# A nanobody against the helices of sigma-24

A glutamate on an early helix of RNA polymerase subunit sigma-24, right beside a phenylalanine, faced two aspartates of our starting nanobody. That meeting of like charges is our way into the site.

The target sequence: MSRRHEEFEEFARTRTPQLYRSAWMLCGDAHRAEDLVQDTLAKVFVRWHRPLGGGIDNPAAYAHTALVRTYISAQRRRSNHERPTEHLPEQAATGAEHPEGAATRLTLAAALEQLAPLDRAVLVMRYLDDTSVADTAAALGVSGQAVRNRTLRALDRLRAVLGTSLDDLIESGGS

The starting nanobody: QVQLQESGGGLVQPGGSLRLSCAASGTGSSMFFMGWYRQAPGKERELVASILGDDLRKYAESVEGRFTISRDNVKNTLYLQMNSLKPEDTAMYYCRDFLSQSWGQGTQVTVSS

Computed backbone of the complex, before any changes:
């Protein structure tokens, strides 16, 4: 096994937990999250071994960007076949008690599924992956102002559904 | 072009075992990052197990402890050892080379009493 293959294997071992956490928050489903992580690792591998390219300056950031881009591409294909919003908002919103109440509290992943895929991706990058506004904008191909606007709109939506902010949930988890 | 051919599927009783094989051939095959997927009737195709490099293995929760993925680089063959089979393991099983994004044609596993 080549030295570059060994280096990549060690990178994948150390980064997979964080990639899976982000994928789980994007997908809301363990199987889809695993699939997304595997597809992402394959893409990072191809870049890692590019014959004429230098090394990747920040492999973790590259991998998390690739994860989100792969998710967006997959969601566009799924949206052409199904309407995911029909599934969650209809069931999750009815019968809920207070958004503040612990007894009827929605899971974070289920609440995130009520967001458009791009809004969900912005939140995951900004708050789970700790990516700057500028880097988020560059990764998603939108303006910095669009990132700020989507963040505010998505946080307001989550607060309405969960009764608490995304920051409170993510920061209490610690890293 | 990577070509993948699965074998080893069949009919087995609950509690039984099967070993699936996936022979890889063609230009670009490395065996470095491989996986097994399955698709049950009426369900989406799902990842069952993957292997990256020498020892980074990942399993779906539903099969952990029962299935083992392995690879023979001399034979260019990926394996899935399936023990303690359950009716819910009934599916078409597919081999995948993640780097070439190639799929095999599948092998049927049926677990019935």

The glutamate was target E9, facing the nanobody's CDR2 loop. CDR1 lay against target F8 and F45, and CDR3 against target Q38 and A42. Numbering is sequential along each chain, and a "position" always belongs to the nanobody.

Each step altered the best design so far, the parent, and was compared with it. All the structures and binding effects you will meet were computed, and none was measured.

## CDR2 and the target's E9

We began with D to T at position 54, and the modelled interaction got stronger. The aspartate had touched target M1 and made a backbone hydrogen bond to target E9, close to its like charge. Threonine gave up M1, kept that bond and added another to E9, which may explain the gain. This became the parent.

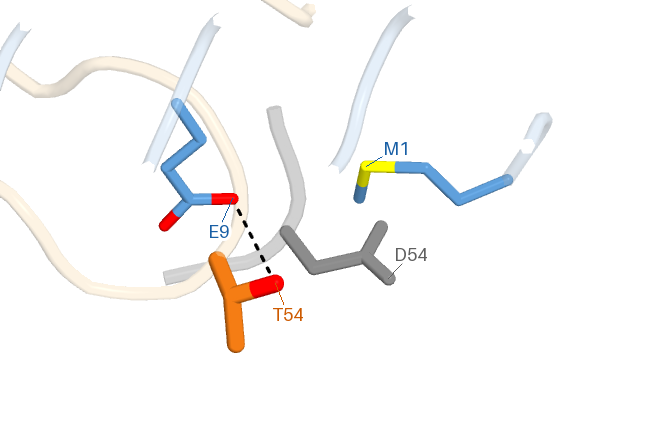
D to T at position 54 near target M1 and E9, with the old side chain gray, the new one orange and target residues blue. Dashes in these pictures mark polar contacts in a single prediction; the description keeps to bonds found in a majority of the models.

Next door, D to G at position 55 left the modelled interaction far weaker. This aspartate also lay near target E9, but formed a salt bridge with target R13. The variant had no reliable placement on the target. Losing the bridge, or loosening the loop with glycine, could be responsible.

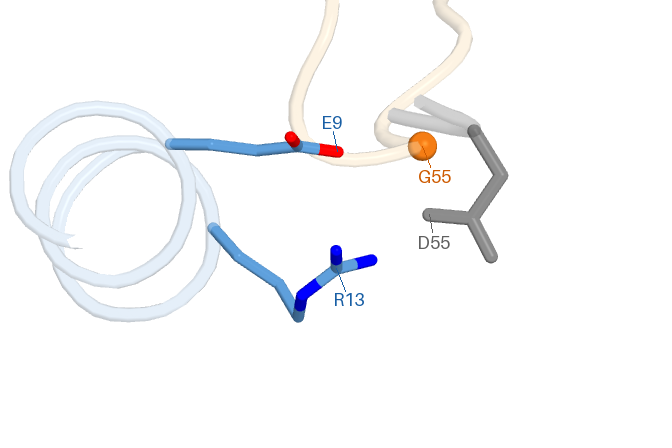
D to G at position 55, laid onto the parent's pose, with target E9 and R13.

T to E at position 54, together with K to R at position 58, strengthened the modelled interaction. Glutamate regained target M1 and kept only the backbone bond to E9. Arginine preserved lysine's salt bridge with target E34 and also rested against T16. We cannot divide the credit, but an acid was evidently acceptable at position 54. Both substitutions were carried forward.

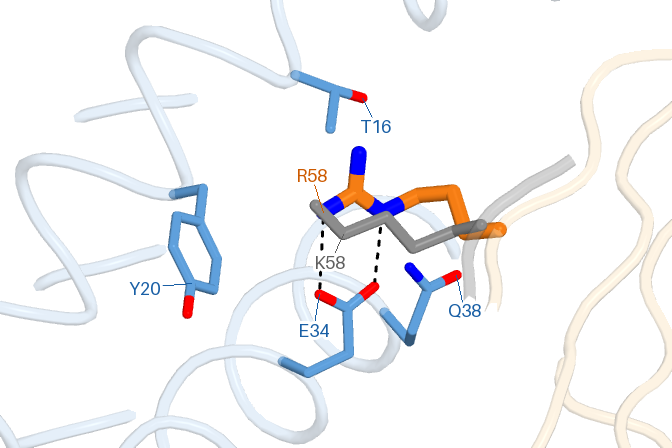
K to R at position 58, with target T16, Y20, E34 and Q38.

## CDR1 and the aromatic patch

With F to L at position 32, the modelled interaction weakened sharply. The phenylalanine had spanned target M1, H5, F8 and F45, whereas leucine reached only F45. The nanobody shifted, and although its F33 picked up target F8, F33 lost Q38 and its L52 lost F8 and E9. A broad, flat ring seems to suit this patch better than a smaller branched chain.

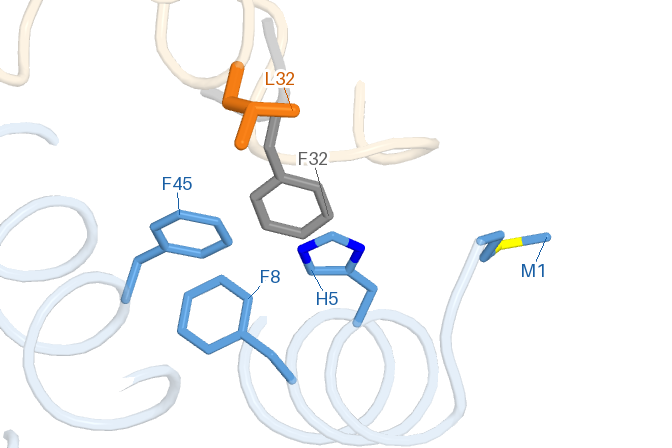
F to L at position 32, with target M1, H5, F8 and F45.

Pairing F to M at position 32 with G to T at position 53 also gave a much weaker modelled interaction. No convincing complex emerged. The ring was gone, and a branched residue replaced a glycine that had only grazed target M1 and E9, so either could be at fault.

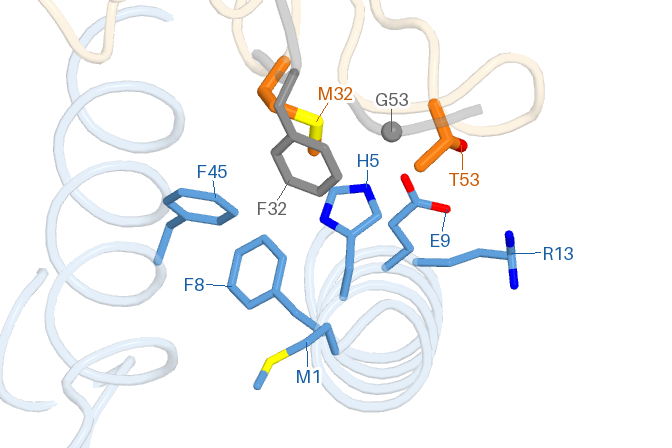
F to M at position 32 and G to T at position 53, with target M1, H5, F8, E9, R13 and F45.

## Along the CDR2 loop

The substitution of L to F at position 56 left the modelled interaction about the same. Leucine had lain against target A12 and R13. Phenylalanine kept both, reached T16 and E9, and made a backbone hydrogen bond to E9. The extra contacts brought no clear benefit, and the parent stayed.

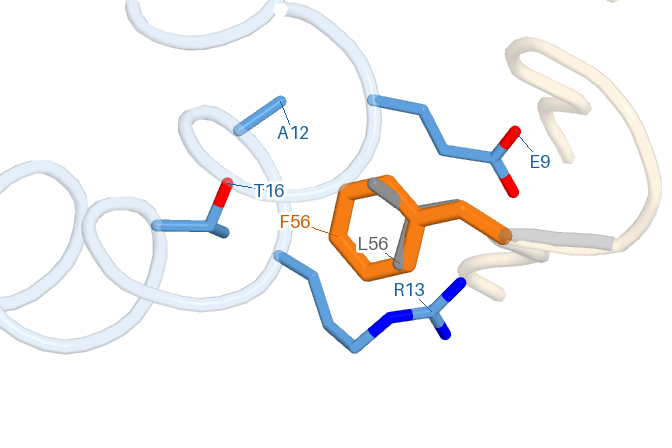
L to F at position 56, with target E9, A12, R13 and T16.

The next step combined S to H at position 50, L to F at 52, D to E at 55 and R to K at 58. The modelled interaction became far weaker, with no dependable pose. In the parent, S50 had skimmed target Q38, L52 had nestled against target F8, E9 and A12, and positions 55 and 58 had held salt bridges. Lysine had worked at 58 before, so crowding from the three larger residues is a plausible guess.

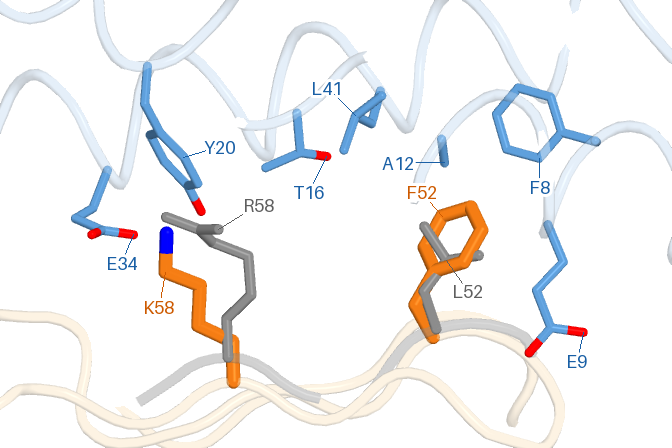
L to F at position 52 and R to K at position 58, with target F8, E9, A12, T16, Y20, E34 and L41.

## CDR1 and CDR3 at the hydrophobic surface

Two new charges, F to E at position 32 and L to K at position 99, weakened the modelled interaction. Glutamate retained target H5 and F45 but lost M1 and F8, while lysine retained F45 but lost A42. The nanobody's L52 also slipped off target E9 and A12. An acid is probably a poor substitute for a ring on this greasy surface, though it was not tested alone.

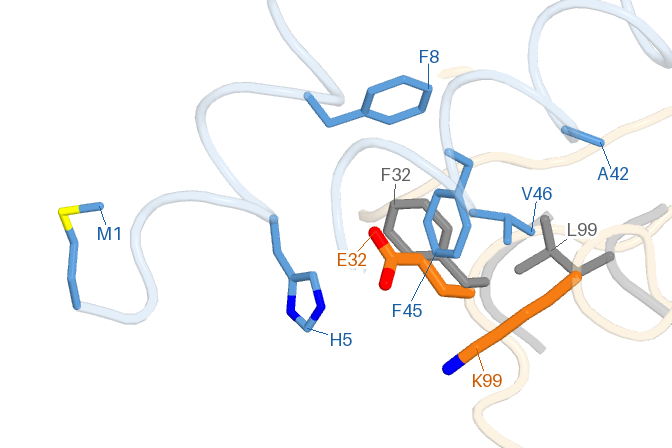
F to E at position 32 and L to K at position 99, with target M1, H5, F8, A42, F45 and V46.

When F to L at position 33 came with G to R at position 53, the modelled interaction fell a long way. The phenylalanine had covered target Q38, L41 and A42, and the glycine had sat at the edge of M1 and E9. Without a trustworthy structure, we cannot see what replaced those contacts.

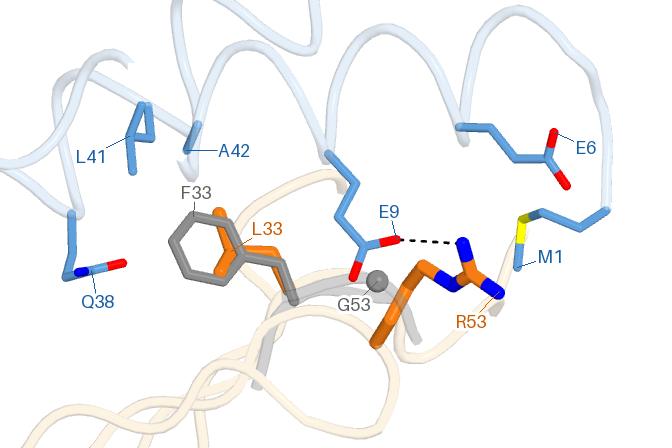
F to L at position 33 and G to R at position 53, with target M1, E6, E9, Q38, L41 and A42.

F to L at position 33 returned alongside E to Q at 54, F to W at 98 and L to I at 99, and the modelled interaction was essentially unchanged. Leucine held target L41 and A42 but not Q38, and the other three matched their predecessors' contacts. Elsewhere, salt bridges to target R32 and D39 disappeared, as did the contact with T16. The parent stayed, but leucine's acceptability here casts suspicion on the arginine at 53 in the previous step.

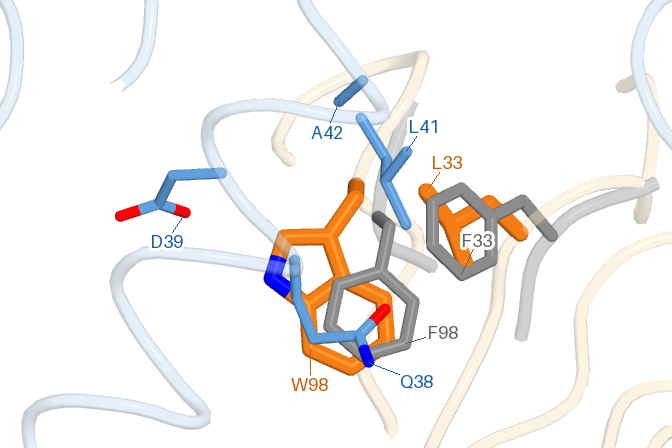
F to L at position 33 and F to W at position 98, with target Q38, D39, L41 and A42.

## The target's E34 and the helix beyond it

A much weaker modelled interaction followed R to D at position 58 with L to R at position 99. The pose was too uncertain to read. Aspartate would face target E34 with a like charge where a salt bridge had been, and arginine replaced a leucine lying on target A42 and F45. Either could have hurt.

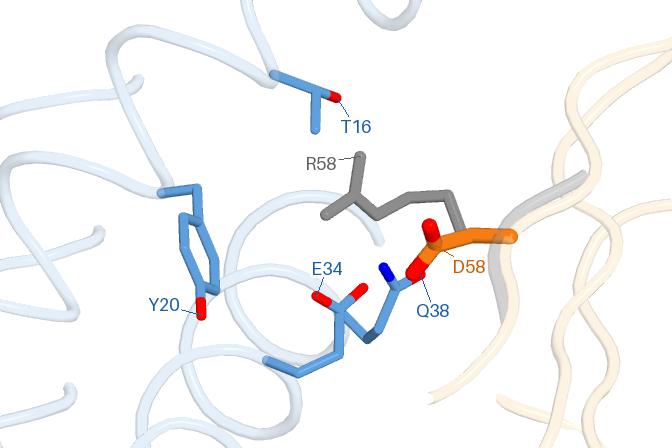
R to D at position 58, laid onto the parent's pose, with target T16, Y20, E34 and Q38.

F to M at position 32 plus R to A at position 58 made the modelled interaction far weaker too, again without a credible pose. This removed both the ring on the aromatic patch and the long side chain reaching target T16 and E34, so the two losses cannot be separated.

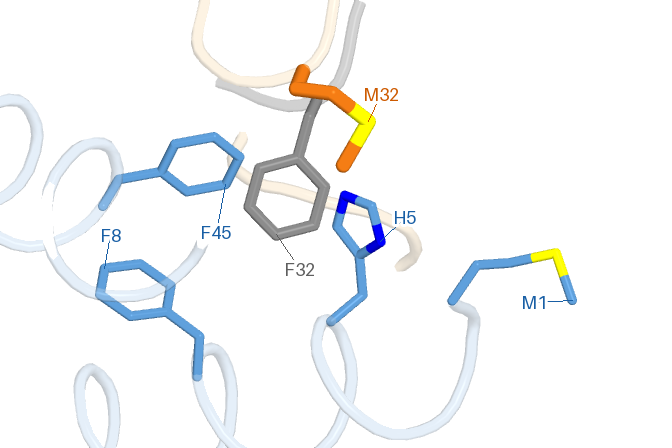
F to M at position 32, with target M1, H5, F8 and F45.

After F to G at position 33 and G to S at position 53, the modelled interaction was greatly weakened. Glycine made no lasting contact where the ring had covered target Q38, L41 and A42, while serine touched E9. The nanobody's F32 picked up L41 and A42 but lost H5, its S50 took over Q38 from L47, and its L52 lost target F8. This looks like an interface rearranging around a hole, though serine may have contributed.

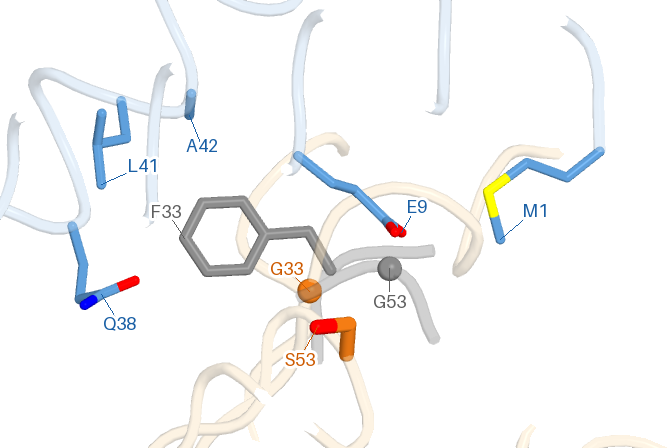
F to G at position 33 and G to S at position 53, with target M1, E9, Q38, L41 and A42.

Then came L to F at position 56, R to M at 58, F to H at 98 and L to K at 99, and the modelled interaction grew stronger. Phenylalanine again added target T16 and a backbone bond to E9. Methionine abandoned T16 and the E34 salt bridge for the nonpolar target L41. Histidine kept target Q38, now with a hydrogen bond, and reached A42, while lysine touched only F45.

In the framework, L47 and E61 gained backbone hydrogen bonds to target D35 and E34 respectively, while Y37 lost D35. The nanobody's F33 also left Q38. No one substitution can claim the gain, but the E34 bridge was evidently dispensable in this setting. All four passed into the new parent.

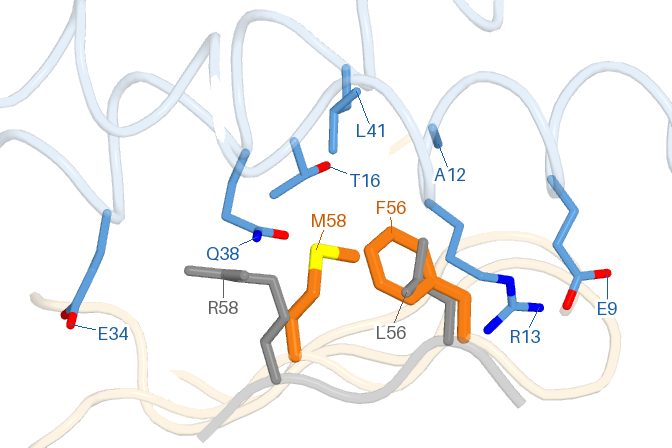
L to F at position 56 and R to M at position 58, with target E9, A12, R13, T16, E34, Q38 and L41.

## Back across CDR2

G to Y at position 53 with M to T at position 58 greatly weakened the modelled interaction, leaving no reliable complex. Tyrosine may have crowded the loop beside target M1 and E9, and threonine may have been too short to reach L41.

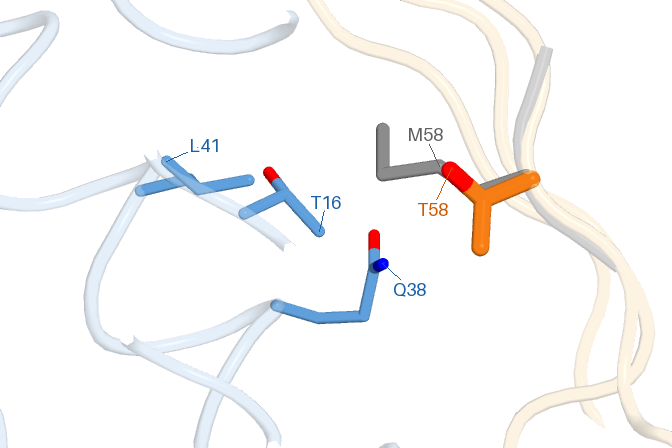
M to T at position 58, laid onto the parent's pose, with target T16, Q38 and L41.

Restoring E to D at position 54 and F to L at position 56 made little difference to the modelled interaction. Both kept their backbone bonds to target E9. Aspartate touched M1, leucine let go of T16, and the nanobody's D55 came close to E9's like charge. The parent was retained.

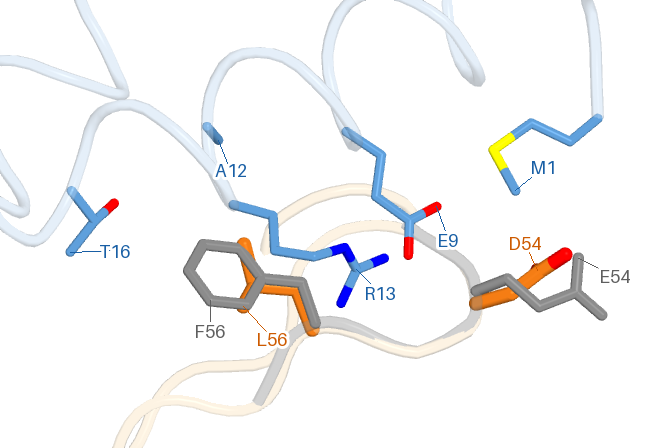
E to D at position 54 and F to L at position 56, with target M1, E9, A12, R13 and T16.

## What this target wants

The best design overall carried E54, F56, M58, H98 and K99 in place of the starting residues. Its modelled interaction was far stronger than at the start, with a confidently predicted interface.

Its sequence: QVQLQESGGGLVQPGGSLRLSCAASGTGSSMFFMGWYRQAPGKERELVASILGEDFRMYAESVEGRFTISRDNVKNTLYLQMNSLKPEDTAMYYCRDHKSQSWGQGTQVTVSS

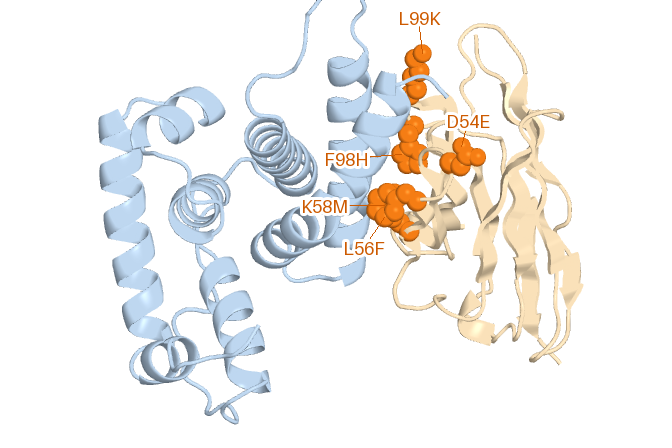
The final complex, with the target pale blue, the nanobody pale orange and side chains that differ from the start as orange spheres.

The predictions favor phenylalanine at position 32, spread across target M1, H5, F8 and F45, and a sizeable hydrophobe, F or L, at 33 over L41 and A42. In CDR2 they favor keeping L52 and aspartate at 55, with backbone hydrogen bonds from this loop to target E9. Glycine is the safest choice at 53, since every replacement accompanied a large predicted loss, although none was tried alone.

Position 54 accepted D, T, E or Q, and position 56 either L or F. Position 58 appears to want length, whether K or R reaching target E34 or M reaching L41. In CDR3, the best predicted combination set histidine against target Q38 and lysine against F45. Around them, the nanobody's E44 and R96 formed salt bridges with target R32 and D39.

What the predictions discourage is giving up the ring at 32, emptying 33 or 55 to glycine, and, less certainly, adding bulk at 53 or shortening 58.